# Design review: a minibinder for ferredoxin

The target was a ferredoxin from Pseudomonadota.

Target sequence: MNTTDLTQTPIAADGRFEVQLQKSGQILQISKDQSILKALQDAGHDVPFSCSEGICGTCLTNVVAGTPDHWDSYLTPEEQAANTQMLICCSRSQTASLVLDL

Starting binder sequence: SRILRKLRLLFSKVMNGDPEAFRLARELKEEIKRASDSELEGMLRLYKEFQAENVLKFRAMVASSPEAMEHFIAFMRVKKAVKREHRERLAAQ

In silico complex, binder last:
């Protein structure tokens, strides 16, 4: 494990983490009170959403790197455990950084 | 415990489309602020059980009805409050 690789580093105690958008390379800072979806919207990104509460699946996003903290009730336990996708409207991170296929 | 029984009742009301779900959800969000750590952990375990047992049914109900979606939104907002409170207490240790 590389000590500078934030996708393999535990999230800080204050609950903040980074999201890197794979396509642009942009890095967003996610505050403890802010969803990933809200941060993307505030930064001007037009991403799909509907319920915003983790039950409809509309905000499902592929995870390139890092480990999500799954808060949804949409994915099966097996799909959550795979950590290859997440509901960005409600789920957070176990690692200091996530890289999303956006 | 009483808060765990209320959460099970909320789930039942949500699955039946009962408008009492919304009152129960509001009450639970306030009660979470005073719940013990053990109670918060118990609530999180119940949410995992509900999801493991019912996820395909959840998908079908939400897909078929805007009214069902509103009930599940209320249910999920309670889960969010539990997770937020639990996370904040762990950060304060």
């Amino acid at each position: 494990m590389n000590t500078t690789d934030l996708t393999q580093t535990p999230i800080a105690a204050d609950g903040r983490f980074e999201v890197q958008l794979q396509k642009s390379g942009q890095i967003l800072q996610i505050s403890k009170d802010q969803s990933i979806l809200k941060a993307l919207q505030d930064a001007g990104h037009d991403v799909p959403f509907s319920c915003s509460e983790g039950i409809c699946g509309t905000c499902l996003t592929n995870v390139v790197a890092g480990t999500p903290d799954h808060w949804d009730s949409y994915l099966t336990p097996e799909e959550q455990a795979a950590n290859t996708q997440m509901l960005i409207c409600c789920s957070r991170s176990q690692t200091a950084s996530l890289v999303l296929d956006l | 415990s009483r808060i765990l029984r209320k959460l099970r009742l909320l789930f039942s009301k949500v699955m039946n489309g009962d408008p009492e779900a919304f009152r129960l959800a509001r009450e639970l969000k306030e009660e979470i602020k005073r719940a013990s750590d053990s109670e918060l952990e118990g609530m999180l375990r119940l949410y995992k059980e509900f999801q493991a047992e019912n996820v395909l049914k959840f998908r079908a109900m939400v897909a078929s009805s805007p009214e069902a979606m509103e009930h599940f939104i209320a249910f999920m907002r309670v889960k969010k409050a539990v997770k937020r409170e639990h996370r904040e207490r762990l950060a304060a240790q």

All structures described here were computational predictions, and all outcomes came from scoring their interfaces rather than from measurement.

## 1. D37→I, E53→K and V62→M

The first variant combined D37→I, E53→K and V62→M in binder helix 3, and it scored below the starting sequence. Of the replaced residues, only V62 had made steady contact, resting against target I55 and C56. The variant could not be placed reliably on the target. A longer methionine may have fitted that patch poorly, but the edits were not tested separately. The start remained the parent sequence.

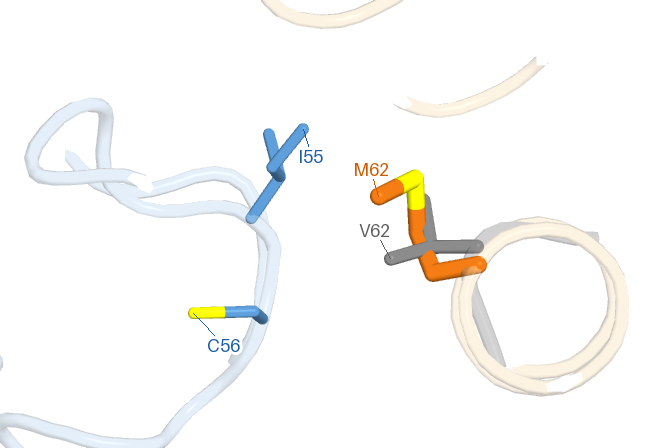
Binder V62→M beside target I55 and C56, with the old side chain in gray, the new one in orange and target residues in blue. In every panel, a dashed line is a polar contact in that particular model; the text follows the consensus of the predictions, so the two can differ.

## 2. R59→I

R59→I, in helix 3, made predicted binding far weaker and was dropped. The arginine had lain against target Y74, hydrogen-bonded to its backbone and formed a salt bridge with target E79. Isoleucine offers a nonpolar surface but neither a charge nor a side-chain hydrogen-bond donor, which probably explained why no dependable binding arrangement emerged.

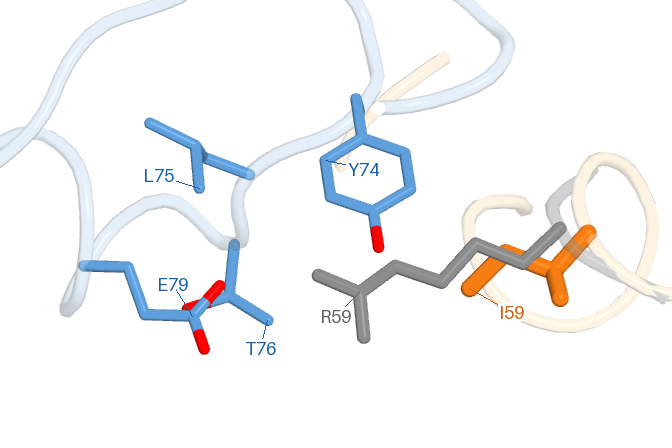
Binder R59→I, laid onto the parent sequence's pose, near target Y74, L75, T76 and E79.

## 3. R59→K and M76→R

Pairing R59→K with M76→R gave a variant that scored far below the parent sequence, and neither edit was kept. M76, in binder helix 4, had packed against target I55, D72 and S73. With the edits, the binder's placement became uncertain. Lysine preserved the charge at position 59 but lacked arginine's reach and broad hydrogen-bonding group, while arginine may have been too large at position 76. Either could have been responsible.

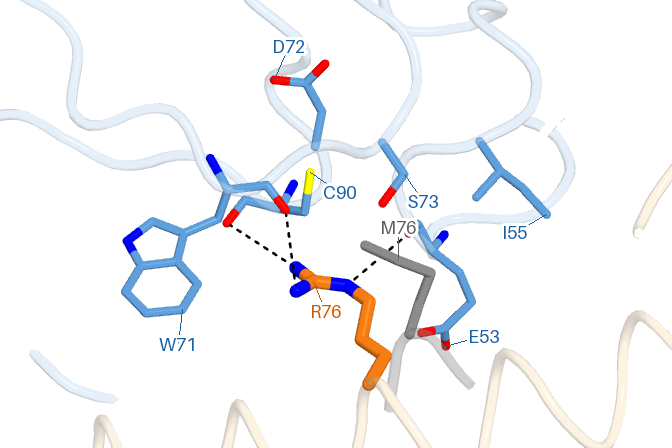
Binder M76→R among target E53, I55, W71, D72 and S73.

## 4. M76→Q

With M76→Q alone, predicted binding was far stronger. Glutamine retained methionine's contact with target I55 and also packed against target E53. It added hydrogen bonds to target S73 and to the backbones of target E53 and W71. Elsewhere, binder A52 came to rest on target P77.

Glutamine is close to methionine in size, but its amide both donates and accepts hydrogen bonds, so it probably satisfied polar loop groups that methionine had only covered. This variant became the parent sequence.

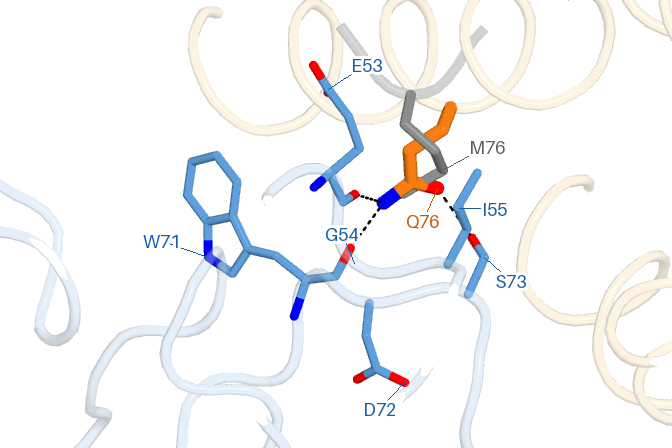
Binder M76→Q among target E53, I55, W71 and S73.

## 5. R77→P

The helix 4 edit R77→P scored below the parent sequence and was set aside. Arginine had lain along target E53 and formed a salt bridge with it, whereas proline only grazed it. Binder I73 also lost contact with that glutamate, although binder L56 reached target T76. The missing charge pair and proline's tendency to distort helices were both plausible causes.

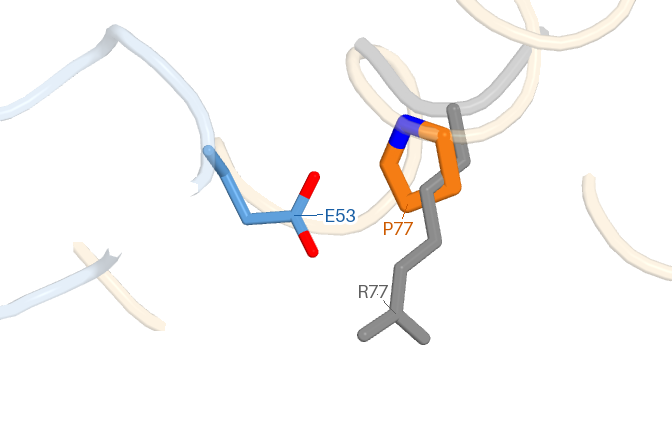
Binder R77→P next to target E53.

## 6. R59→Y

Predicted binding was far weaker after R59→Y, so arginine stayed. The prediction did not settle on a trustworthy complex. Tyrosine can pack and donate a hydrogen bond, but it is neutral and could not replace the salt bridge to target E79. Its rigid ring may also have been poorly suited to reaching the backbone of target Y74.

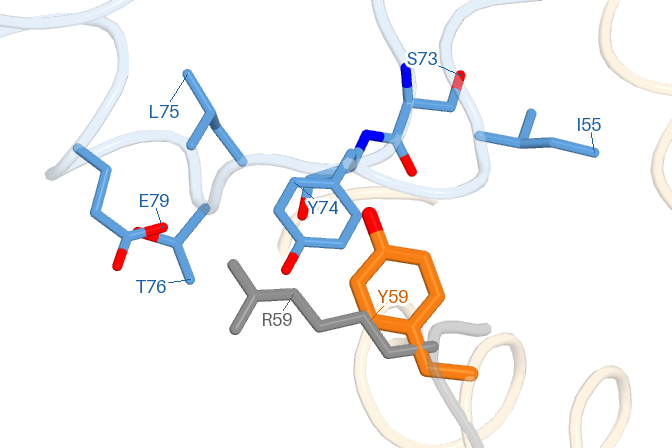
Binder R59→Y, superimposed on the parent sequence's pose, near target S73, Y74, T76 and E79.

## 7. K79→E

K79→E reversed a charge in helix 4 and scored below the parent sequence. Glutamate kept a hydrogen bond to target S73 but lost lysine's bond to the backbone of target D72, consistent with a carboxylate being unable to donate to a carbonyl. Nearby, binder Q76 lost its packing and backbone hydrogen bond with target E53. A negative charge probably suited these acidic loops poorly, and K79 was retained.

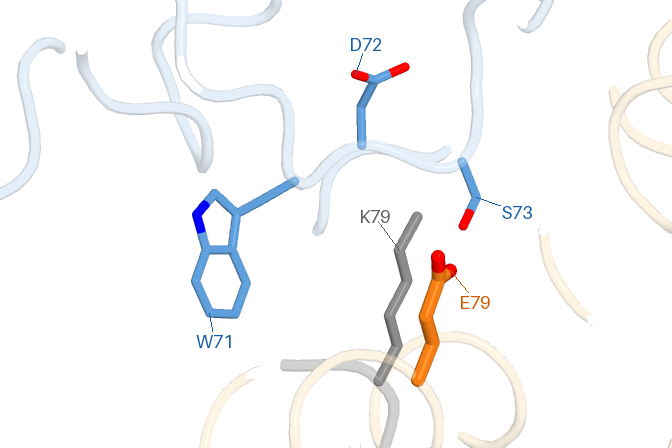
Binder K79→E beside target W71, D72 and S73.

## 8. A52→R, R59→Y and K83→R

Together, A52→R, R59→Y and K83→R made predicted binding far weaker, and all were discarded. In the parent sequence, A52 had touched target P77, while K83 had paired with target D69, hydrogen-bonded to the backbone of target H70 and leaned on target W71. The variant's position was too uncertain to assign new contacts. R59→Y alone had caused a large drop, so this result said little about the other two edits.

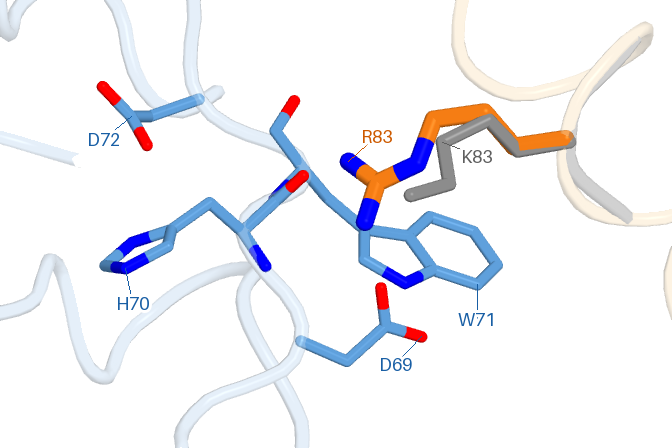
Binder K83→R, laid onto the parent sequence's pose, near target D69, H70, W71 and D72.

## 9. F72→V

The variant carrying F72→V, in helix 4, scored above the parent sequence and replaced it. Phenylalanine had only brushed target I55, whereas the smaller valine packed against it. Binder I73 also reached I55, and binder K80 and R87 gained hydrogen bonds to the backbones of target E53 and K32, respectively. Gains spread along the helix suggested that removing the ring let it sit more snugly on the target.

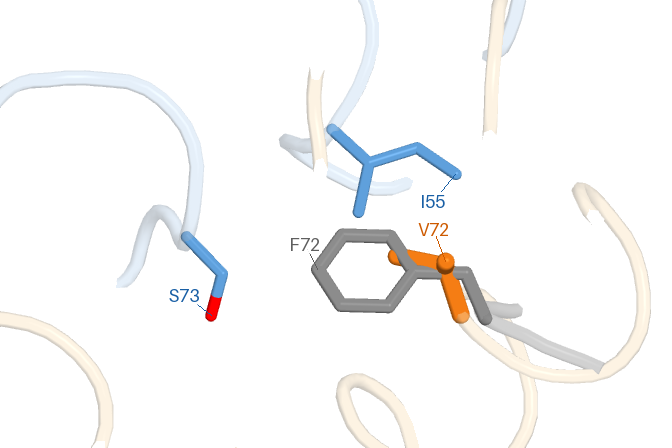
Binder F72→V beside target I55 and S73.

## 10. F58→Y, R59→I and Q76→W

Combining F58→Y, R59→I and Q76→W produced a variant that scored far below the parent sequence and was not carried forward. Y58 lost phenylalanine's light touch on target S73. I59 still lay against target Y74, but without the backbone hydrogen bond or the salt bridge to target E79. W76 covered target I55 and S73 but made none of glutamine's hydrogen bonds. Packing apparently could not substitute for these polar contacts, although each edit's share remained unknown.

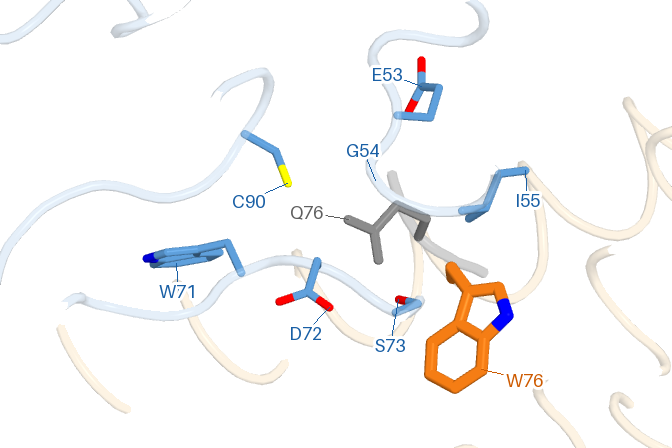
Binder Q76→W among target E53, I55, W71 and S73.

## 11. V72→L and F75→H

V72→L with F75→H, both in helix 4, left predicted binding about the same. Leucine made only glancing contact with target I55, where valine had packed. Histidine turned a marginal contact with target S73 into a hydrogen bond, and binder F58 also settled against that serine. The gains and the loss may have offset each other, and the parent sequence was unchanged.

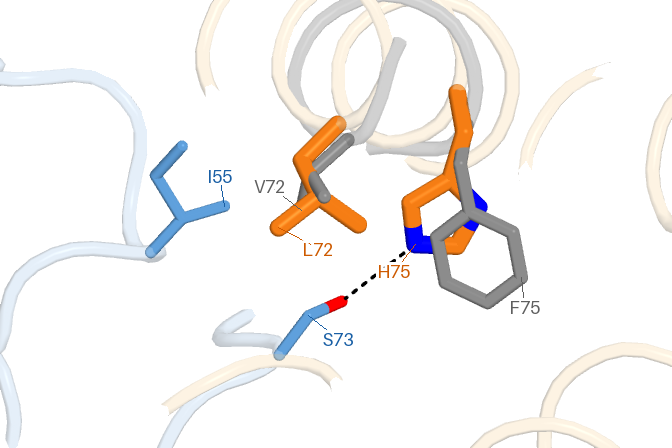
Binder V72→L and F75→H near target I55 and S73.

## 12. A52→D and I73→T

A52→D in helix 3 and I73→T in helix 4 together scored above the parent sequence, and both were carried forward. Aspartate made fuller contact with target P77 than alanine had. Threonine stayed against target E53 but gave up target I55. Hydrogen bonds shifted as well: binder Q51 traded the backbone of target L75 for target S73, binder K79 gained the backbone of target W71, and binder K83 lost that of target H70. These mixed changes did not clearly explain the gain or single out either edit.

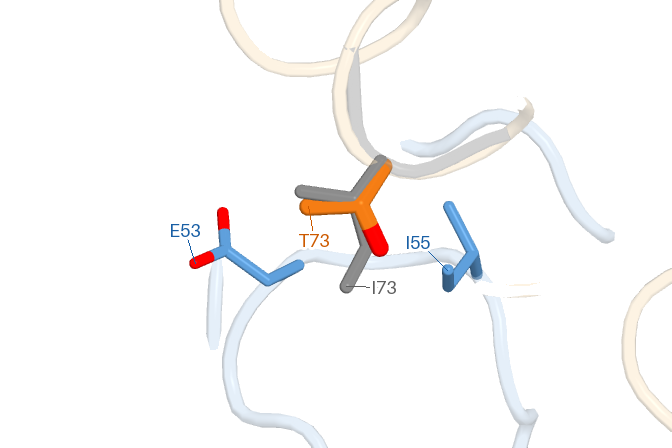
Binder I73→T beside target E53 and I55.

## 13. D52→A, V72→G and E88→D

With D52→A, V72→G and E88→D, predicted binding was stronger, and the variant became the parent sequence. Near the end of helix 4, E88 had sat close to the similarly charged target D33. The shorter aspartate instead formed a salt bridge with target K32. The restored A52 and the new G72 only skimmed target P77 and I55, respectively.

In binder helix 3, Q51 regained the backbone of target L75, and V55 and L56 packed against target L75 and T76, while some contacts with target S73 and C56 disappeared. Exchanging repulsion for attraction at position 88 plausibly helped, but no variant isolated that edit.

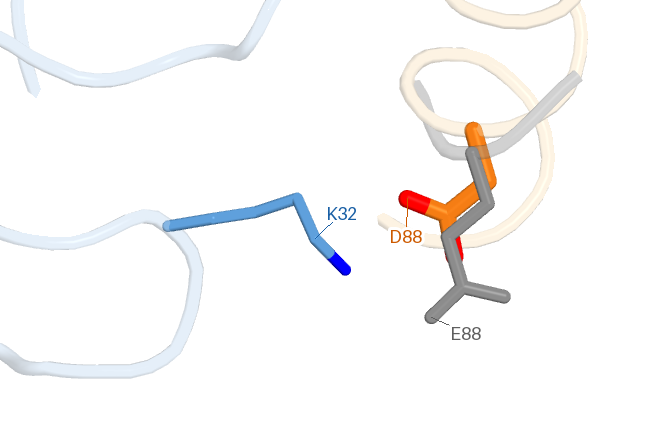
Binder E88→D next to target K32.

## 14. K80→P

K80→P, in helix 4, scored far below the parent sequence and was rejected. Proline preserved the packing on target W71 but lost lysine's salt bridge to target E53. Proline also lacks the backbone amide hydrogen that a helix relies on, so it may have strained the segment carrying binder Q76, K79 and K83.

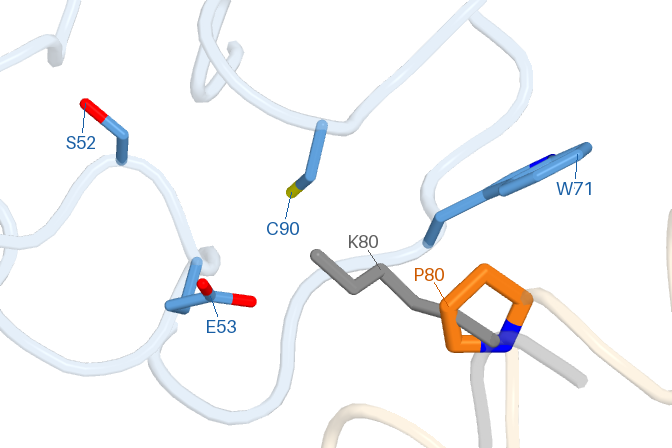
Binder K80→P among target S52, E53, W71 and C90.

## 15. F58→I, R84→A and R87→E

After F58→I, R84→A and R87→E, predicted binding was far weaker, and none of the edits was kept. I58 held on to target I55 but not target S73, while A84 packed on target W71, which arginine had scarcely reached. R87, despite lying near the positive target residues K32 and R92, had bonded to the K32 backbone and paired with target D33. E87 lost those interactions and lay on target W71, close to the negative target D69. This charge reversal was a likely contributor, though helix 3 contacts shifted too.

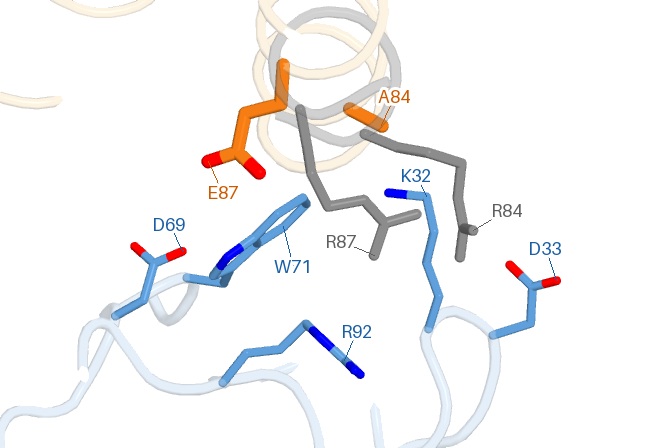
Binder R87→E and R84→A near target K32, D33, D69, W71 and R92.

## 16. Q51→L

The helix 3 edit Q51→L scored about level with the parent sequence and was not adopted. Leucine gave up glutamine's hydrogen bonds to the backbones of target D72 and L75 and packed against target S73 instead. Binder R87 gained contact with target W71, while binder V55 lost target L75. Either those hydrogen bonds contributed little, or the new packing compensated for them.

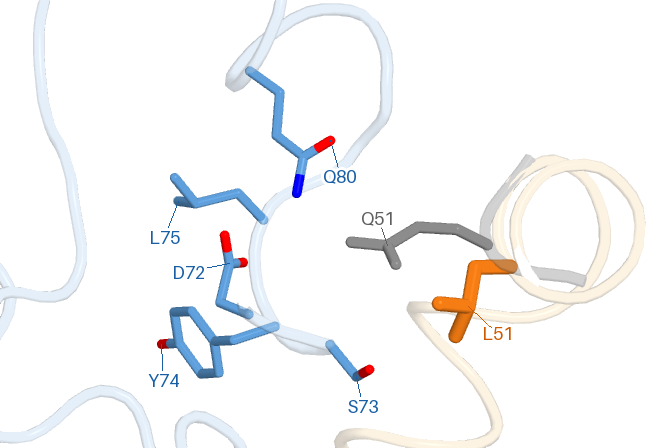
Binder Q51→L beside target D72, S73, Y74 and L75.

## The resulting design and what the predictions favored

The best design was variant 13, which scored far above the start and differed from it by F72→G, I73→T, M76→Q and E88→D.

Final binder sequence: SRILRKLRLLFSKVMNGDPEAFRLARELKEEIKRASDSELEGMLRLYKEFQAENVLKFRAMVASSPEAMEHGTAFQRVKKAVKREHRDRLAAQ

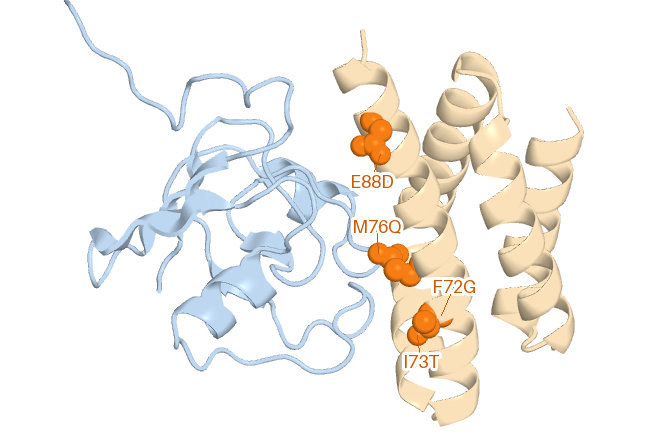
The final complex, with the target in pale blue, the binder in pale orange and side chains that differ from the start as orange spheres.

The predictions favored a binder whose helices 3 and 4 offered hydrogen bonds and positive charges to a largely acidic, loop-rich target surface. The clearest preferences were arginine at binder position 59, linking target Y74 and E79, and glutamine at position 76, bonding to target E53, W71 and S73. Basic side chains were also favored along helix 4: R77 and K80 for target E53, and K79 for the backbone of target D72. Binder K83, R87 and D88 paired with target D69, D33 and K32, respectively, though they were tested only in combined edits.

Nonpolar packing came from binder V55 and L56 on the target stretch from Y74 to T76, and from binder F58, V62 and M69 around target I55. Small residues appeared to suit binder position 72, threonine was accommodated at 73, and positions 51 and 52 seemed tolerant. The predictions disfavored replacing R59, putting proline at 77 or 80, and making 79 acidic. Less certainly, they also argued against bulky side chains at 76 and a negative charge at 87.